# A minibinder against ribosome maturation factor RimM

The target is ribosome maturation factor RimM.

Target sequence: MSGVKFNIGKIVNTHGIRGEVKVVRITDFEDRFDPGNTVYLQDNKEYKPLVIATHRVHKGFDLLQFKGYGNINEVEAFKGLMLSIDEDQLTDLEEDAYYYHEIVGCKVVTSEGEELGKVKEILSPGANDVWVVQRMNAKDLLIPYIEQVVKQVDIENKIIKVQLMEGMLD

Starting binder: RSEEEEEELEERLAELQATNREYRRLARRGELSPEERVEYAATSIEIARLMRELGLFRENRFVARLR

Modelled complex:
């Protein structure tokens, strides 16, 4: 598999003695961790395929157990490692997506036409993406990509129009 | 940063992610109040800040368009 890997979670600890691991999710797809799915454990530059045996949610964390790993001793070394999937495991992405390079560098303006800065980076936490806007002589501005804030994305003119909310410039 | 401090941030992140899923559900239904819209934006920002602080990265190359 040539493969672009997409991070979907981080193992932050073990849970119990039967090989469950506690995962912080970096995906908003509900079925990503369903039993039977293959995920890849990243160890340095190597990717180890794991098949999910069980999945449950506990206190906001995803608890996973992997087939063949039924004991805490077998998963202790997984703490701190990322879980990912292959590109071909992505659910159908819509053709109306933007590439990062189309968004990075766009000028960000308010609905009133005030220029705020330019997008320098996109944060993808598995929830709403957040666009980091570099401003002149001010702290970076974090703009969540939600329809309540981002009103227009004009890739041809490299302009993004936003509606600021209370506290966003802080 | 201590291991205990990191675990506290991870717990806070998990709580915020659960809250954000509920806000996204309401947003898709057009049911966010004005106050909830402000909190939704703030929650989205805080999640991203925590993810950056914890060194959690998604290797994405594209952004899905809003619906």
């Amino acid at each position: 598999m040539s493969g672009v890997k997409f991070n979907i979670g981080k193992i932050v600890n073990t849970h119990g003695i039967r090989g469950e691991v506690k995962v912080v999710r970096i995906t908003d797809f509900e079925d990503r961790f369903d039993p039977g799915n293959t995920v890849y454990l990243q160890d340095n530059k190597e990717y180890k395929p794991l098949v999910i045996a069980t999945h449950r949610v506990h206190k906001g964390f995803d608890l996973l157990q992997f087939k063949g790993y039924g004991n805490i001793n077998e998963v202790e070394a997984f703490k701190g490692l990322m879980l990912s999937i292959d590109e071909d495991q992505l659910t159908d992405l819509e053709e109306d997506a933007y590439y990062y390079h189309e968004i990075v560098g766009c000028k960000v303006v308010t609905s009133e036409g005030e220029e705020l800065g330019k997008v320098k980076e996109i944060l993808s936490p598995g929830a709403n993406d957040v666009w980091v806007v570099q401003r002149m002589n001010a702290k970076d501005l974090l703009i969540p990509y939600i329809e309540q804030v981002v009103k227009q994305v004009d890739i041809e003119n490299k302009i993004i129009k936003v509606q600021l909310m209370e506290g966003m410039l802080d | 940063r201590s291991e205990e401090e990191e675990e506290e941030l991870e717990e806070r992140l998990a709580e915020l992610q659960a809250t954000n899923r509920e806000y996204r559900r309401l947003a898709r239904r057009g049911e966010l109040s004005p106050e909830e819209r402000v909190e939704y934006a703030a929650t989205s920002i805080e999640i991203a800040r925590l993810m950056r602080e914890l060194g959690l990265f998604r290797e994405n190359r594209f952004v899905a368009r809003l619906r």

All structures and binding changes here are computed predictions, not experimental observations.

## The second helix and the C-terminal tail

The first candidate changes the binder's Ser44 to Val and Glu53 to Ala in the second helix, and Phe62 to Lys in the tail. Ser44 hydrogen-bonds to RimM's Asn128, Glu53 has no lasting partner, and Phe62 rests on RimM's Phe6, Ala97 and Tyr99.

It outperforms the starting design in silico and becomes the baseline. Val44 packs against the target's Asn128 and Pro144, while Lys62 keeps the Ala97 and Tyr99 contacts. Nonpolar packing at 44 may help, though no mutation is tested alone.

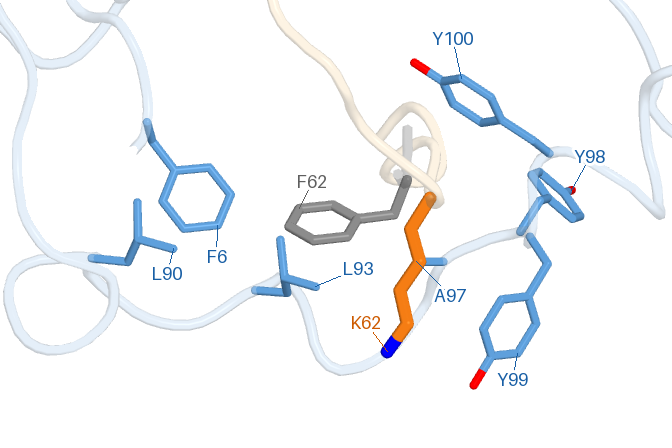
Phe62 to Lys near RimM's Phe6, Ala97 and Tyr99, with the old side chain gray, the new one orange and target residues blue. Dashes in these pictures mark polar contacts in a single prediction; the description keeps to bonds found in a majority of the models.

Next come Glu10 to Ala, Val44 to Asp, Ala64 to Pro and Leu66 to Pro. Glu10, in the first helix, touches RimM's Val12, and Val44 its Asn128 and Pro144. The backbones of Ala64 and Leu66 both hydrogen-bond to the target's Tyr145.

The combination is predicted to be severely damaging. The binder shifts, and Asp44 bonds to RimM's Ala127 and Asn128 but leaves Pro144. Neither proline holds the target, perhaps partly because proline has no backbone NH to donate.

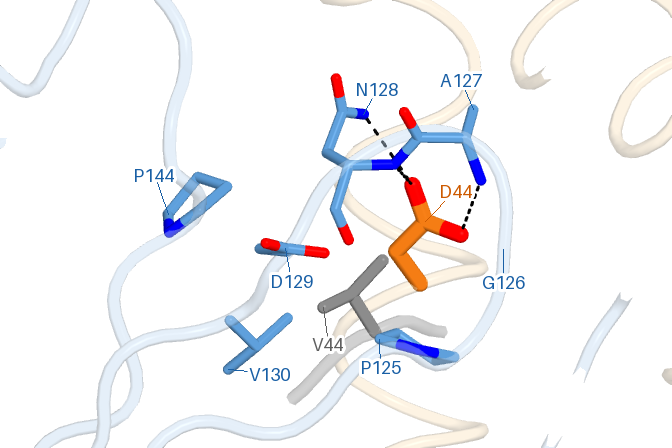
Val44 to Asp beside RimM's Ala127, Asn128 and Pro144.

## Along both helices and out to the tail

Another candidate combines Glu10 to Gln, Glu11 to Met and Arg49 to Ala. The original side chains lie against RimM's Val12, Phe61 and Leu142, respectively.

It underperforms the baseline in silico. Gln10 and Met11 both pack on the target's Phe61, but Ala49 cannot reach Leu142, and the binder's Glu3 loses its salt bridge to RimM's Lys79. Uncovering Leu142 is one plausible cost.

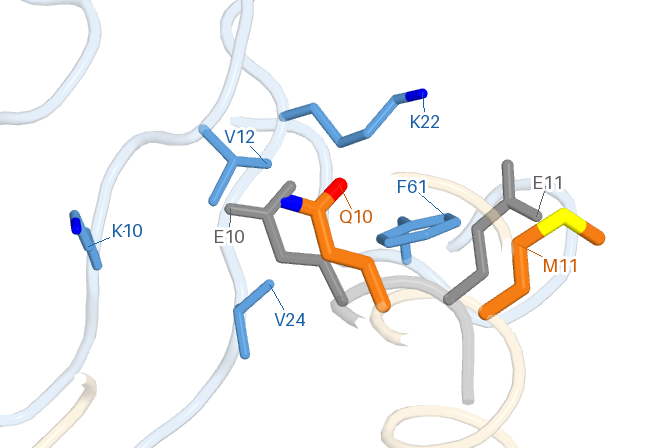
Glu10 to Gln and Glu11 to Met near RimM's Val12 and Phe61.

Arg49 to Leu is tried with Arg61 to Gly, Lys62 to Tyr and Leu66 to Pro. In the baseline, Arg49 covers RimM's Leu142, Arg61 pairs backbones with its Tyr100, Lys62 touches its Ala97 and Tyr99, and Leu66 lies along its Tyr145 to Glu147 stretch.

These mutations are predicted to be tolerated, with no gain, so the baseline stays. Leu49 still covers the target's Leu142, suggesting that reach matters more than charge there. Gly61 preserves the backbone pairing, Tyr62 adds RimM's Phe6, and Pro66 retains packing on Tyr145 and Ile146.

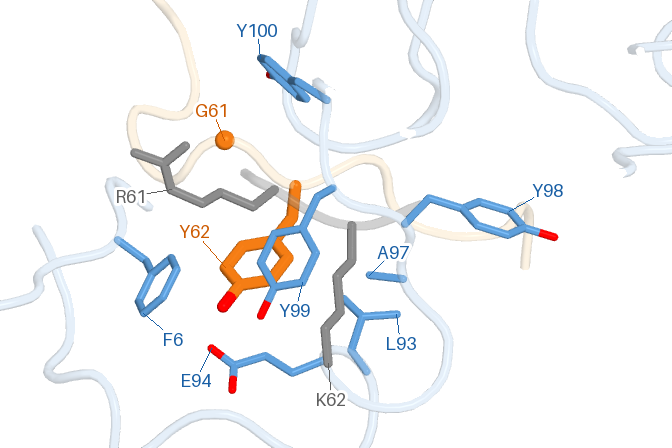
Lys62 to Tyr and Arg61 to Gly near RimM's Phe6, Tyr99 and Tyr100.

The next set is Glu10 to Arg, Arg24 to Leu, Val38 to Leu and Arg52 to Lys. Glu10 touches RimM's Val12, and Val38 grazes its Met165 and Glu166. Arg24 bonds to the target's Asp28 and Asn128, while Arg52 forms a salt bridge with its Glu121 and leans on Leu123.

This candidate underperforms badly in silico, with no reliable placement on the target. Losing either arginine could be responsible, as could putting a positive charge near RimM's Lys10.

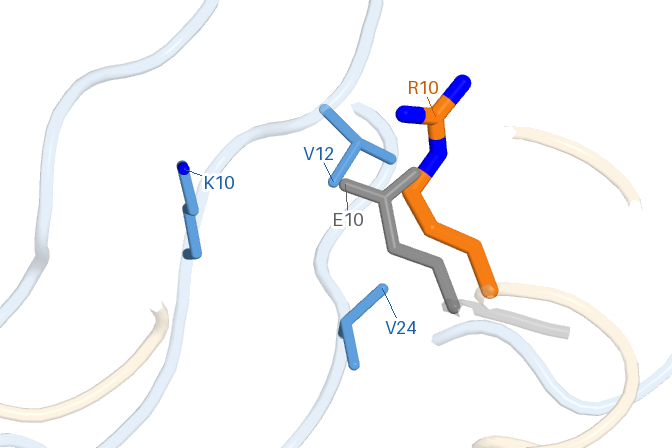
Glu10 to Arg near RimM's Lys10, Val12 and Val24.

Leu66 to Trp is then made alone, enlarging the tail residue that lies on RimM's Tyr145, Ile146 and Glu147.

In silico, it performs about as well as the baseline and is not kept. Trp66 also reaches the target's Val150, but the binder's Ala64 loses its backbone bond to Tyr145. Extra bulk seems to buy little here.

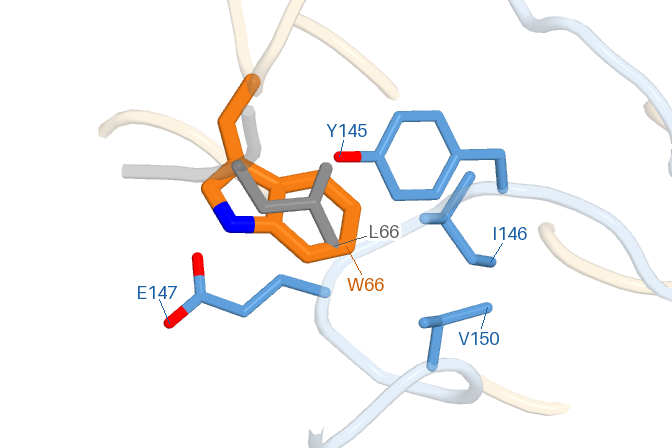
Leu66 to Trp beside RimM's Tyr145, Ile146, Glu147 and Val150.

Arg52 to Met alters the second-helix residue that pairs with RimM's Glu121 and packs on Leu123.

The mutation is predicted to be highly damaging, and no dependable binding mode emerges. Methionine offers a long nonpolar chain but no salt bridge. Since the Lys52 candidate also fares badly, arginine's guanidinium group may matter beyond its charge, although that candidate carries other mutations.

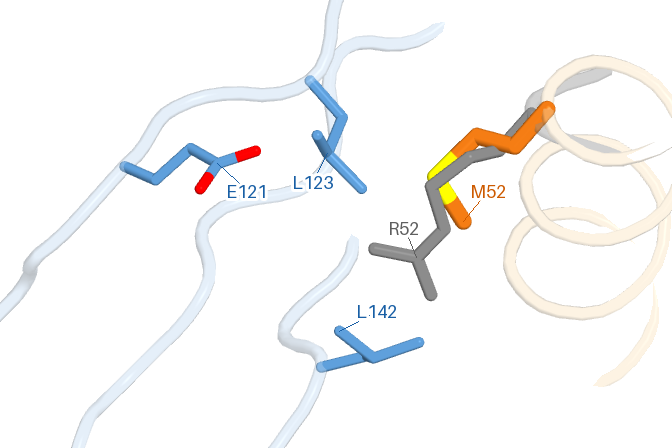
Arg52 to Met near RimM's Glu121, Leu123 and Leu142.

## The tail around RimM's Tyr100 and the helix contacts

Gln17 to Glu and Val38 to Lys accompany Arg61 to Tyr and Lys62 to Gly. Gln17 hydrogen-bonds to the backbone of RimM's Arg25, and Val38 brushes its Met165 and Glu166. Arg61 pairs with the target's Tyr100, and Lys62 touches its Ala97 and Tyr99.

The candidate underperforms by a wide margin in silico. Lys38 gains a salt bridge to RimM's Glu166, but Glu17 has no steady partner, and the first helix loses its bridges to the target's Lys10 and Lys79. The tail also slips by one residue, so Gly62 now pairs with Tyr100. These disruptions probably outweigh the new bridge.

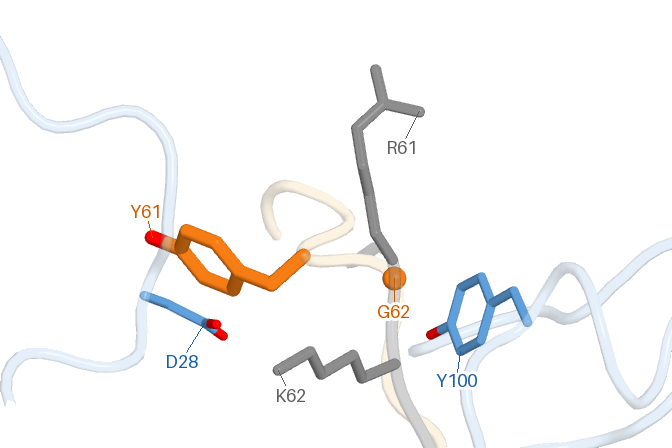
Lys62 to Gly and Arg61 to Tyr near RimM's Asp28 and Tyr100, with the old binder laid onto the new pose.

Then come Met51 to Glu, Lys62 to Glu and Arg65 to Leu. Met51 sits on RimM's Ile26 and Pro125, Lys62 on its Ala97 and Tyr99, and Arg65 grips its Asp96 by both backbone and salt bridge.

Together they are predicted to be damaging. The binder moves, with Glu62 bridging to the target's Arg32 and taking over the Tyr100 pairing. Glu51 leaves RimM's Ile26 and Leu65 gives up Asp96, so the new bonds apparently do not repay the losses.

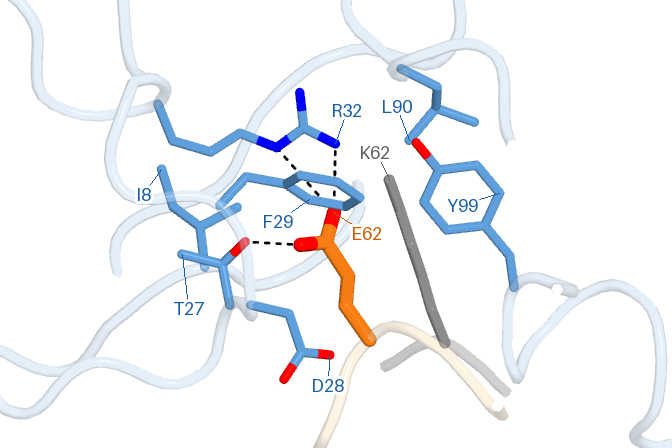
Lys62 to Glu near RimM's Thr27, Phe29, Arg32 and Tyr99, with the old binder laid onto the new pose.

The following candidate has Glu6 to Arg, Arg37 to Glu, Phe57 to Leu and Leu66 to Pro. Glu6 forms a salt bridge with RimM's Lys10, and Arg37 packs on its Gln148 and Met165. Phe57 only skims the target's Ile26 and Ser124, while Leu66 lies along its Tyr145 to Glu147 stretch.

It outperforms the baseline in silico, and all four mutations are carried forward. Leu57 settles onto RimM's Leu123, Ser124 and Pro125, Glu37 keeps the old packing, and Pro66 stays on Tyr145 and Ile146. The fit of Leu57 is a plausible but untested explanation, since Arg6 now faces a like charge in the target's Lys10.

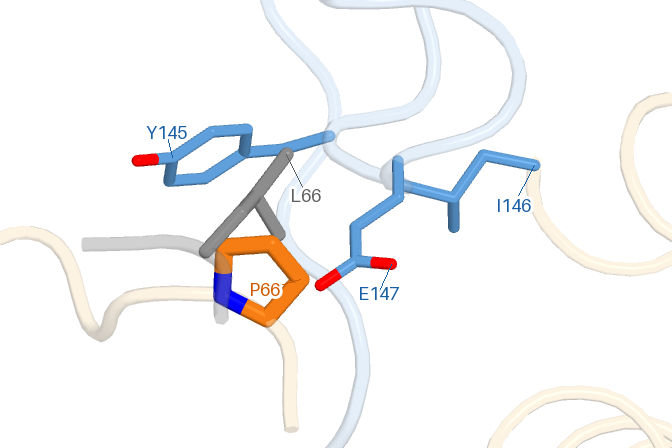
Leu66 to Pro beside RimM's Tyr145, Ile146 and Glu147, with the old binder laid onto the new pose.

On this baseline, Val44 to Gln joins Arg58 to Gln, Ala64 to Arg and Arg65 to Lys. Val44 packs on RimM's Asn128 and Pro144, and Arg58 pairs backbones with its Ser124. Ala64 and Arg65 make only glancing contacts around the target's Asp96 and Tyr145.

The predicted damage is large. Gln58 keeps the pairing, Lys65 bonds to RimM's Asp96, and Arg64 finds no firm hold. Gln44 still packs, but the binder's Asn20 and Arg24 lose their hydrogen bonds to the target's Asn128. As with Asp44, a polar side chain here may disturb that neighborhood.

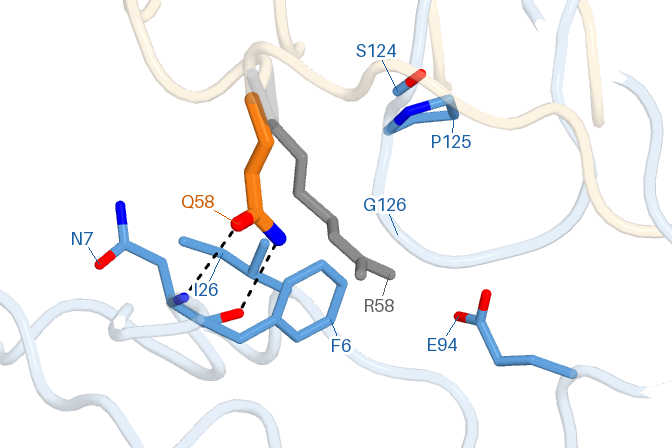
Arg58 to Gln near RimM's Asn7, Ile26 and Ser124.

Leu57 to Ser, Asn60 to Leu, Lys62 to Tyr and Pro66 to Tyr all fall in the tail. Leu57 covers RimM's Leu123 to Pro125 stretch, Asn60 its Tyr100, Lys62 its Tyr99, and Pro66 its Tyr145 and Ile146.

In silico the candidate underperforms severely and cannot be placed with confidence. Tyr62 and an aromatic at 66 appear in earlier tolerated candidates, so suspicion falls on Ser57 or Leu60.

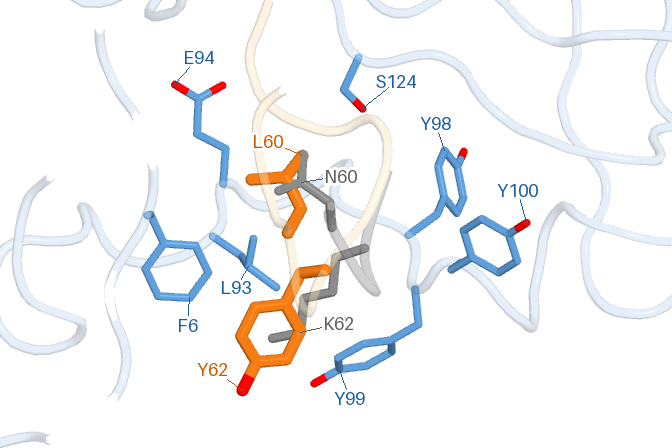
Lys62 to Tyr and Asn60 to Leu near RimM's Phe6, Tyr99 and Tyr100.

## The middle of the tail

Val63 to Thr swaps a methyl for a hydroxyl. Val63 pairs backbones with RimM's Tyr98 and nestles among its Tyr100, Ile122, Asp129, Trp131 and Tyr145.

This mutation is predicted to be advantageous and enters the baseline. Thr63 keeps the pairing and much of the packing while hydrogen-bonding to the target's Asp129 and Trp131. It probably satisfies polar groups in the pocket that valine can only cover.

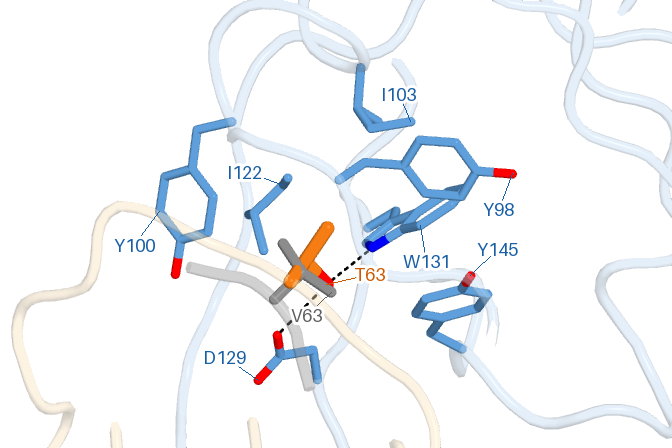
Val63 to Thr among RimM's Tyr98, Tyr100, Ile122, Asp129 and Trp131.

Next are Val38 to Pro, Arg58 to Gln, Arg61 to Gln and Arg65 to Pro. Val38 touches RimM's Met165, Arg58 and Arg61 pair with its Ser124 and Tyr100, and Arg65 now forms salt bridges with its Glu95 and Asp96.

The result underperforms the baseline in silico. Both glutamines keep their backbone pairings, and Pro38 stays on the target's Met165. Pro65, however, loses the bridges, and Thr63 loses its bonds to RimM's Asp129 and Trp131. Those losses are the likely cost, though proline could also strain the second helix.

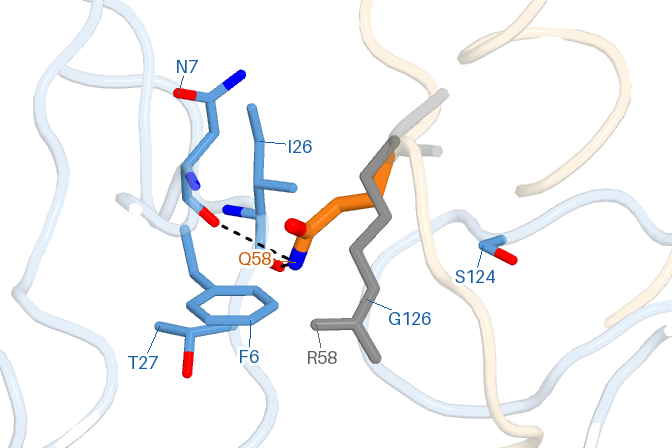
Arg58 to Gln near RimM's Asn7, Ile26 and Ser124.

Arg58 to Gln is also tried alone. The arginine bonds to RimM's Ser124 and packs on its Gly126.

The change is predicted to be tolerated, without benefit, and is not adopted. Gln58 keeps the backbone pairing and turns toward the target's Phe6 and Asn7. It is therefore unlikely to explain the poor showing of the earlier candidates that carry it.

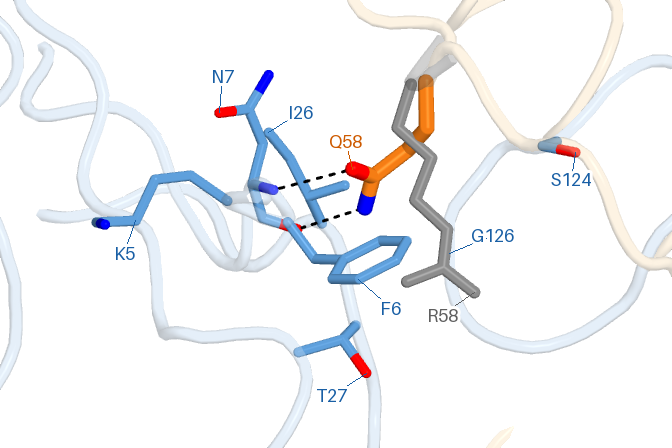
Arg58 to Gln near RimM's Phe6, Asn7 and Ser124.

Arg61 to Thr changes the binder residue whose backbone pairs with RimM's Tyr100.

Performance in silico is essentially unchanged, and the baseline stands. Thr61 makes the same pairing, as Gly61 and Gln61 do, suggesting that the main chain does the work.

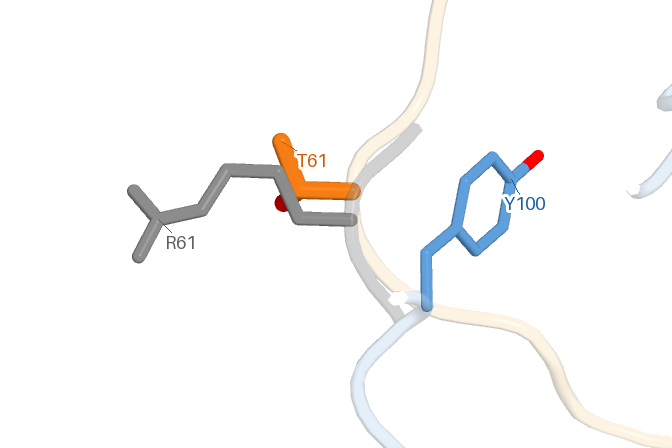
Arg61 to Thr beside RimM's Tyr100.

## What RimM asks of a binder

The best design is the Thr63 candidate, which far outperforms the starting binder in silico and has a confidently predicted interface.

Final binder: RSEEEREELEERLAELQATNREYRRLARRGELSPEEEVEYAATVIEIARLMRALGLLRENRKTARPR

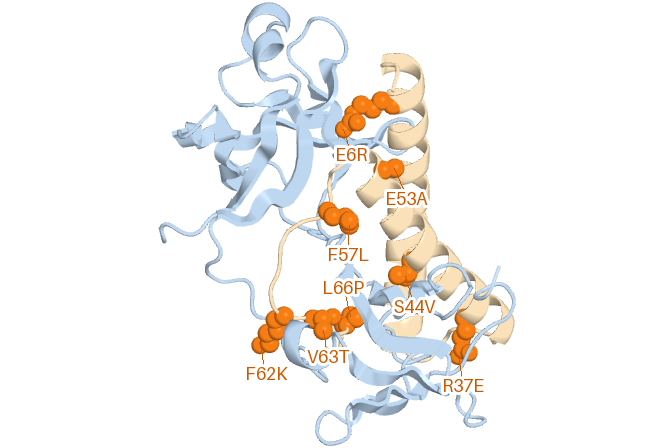
The final complex, with RimM pale blue, the binder pale orange and side chains that differ from the start as orange spheres.

The predictions favor a tail whose backbone at 58, 61 and 63 pairs with RimM's Ser124, Tyr100 and Tyr98. Single mutations give the firmest lessons: threonine at binder position 63, to bond with the target's Asp129 and Trp131, and arginine at 52, even though its salt bridge to RimM's Glu121 is not a steady feature of the final model. Binder positions 58, 61 and 66 accept some variety.

Evidence from combined mutations is less certain. It favors a compact nonpolar residue at 44 against RimM's Pro144, enough length at 49 to reach its Leu142, methionine at 51 and leucine at 57 around its Pro125, and arginine at 65 beside its Glu95 and Asp96. The predictions discourage Asp or Gln at 44, changes that shift the tail's register, and new salt bridges gained at the expense of the binder's existing hold on the target's Asn128 loop or Lys79.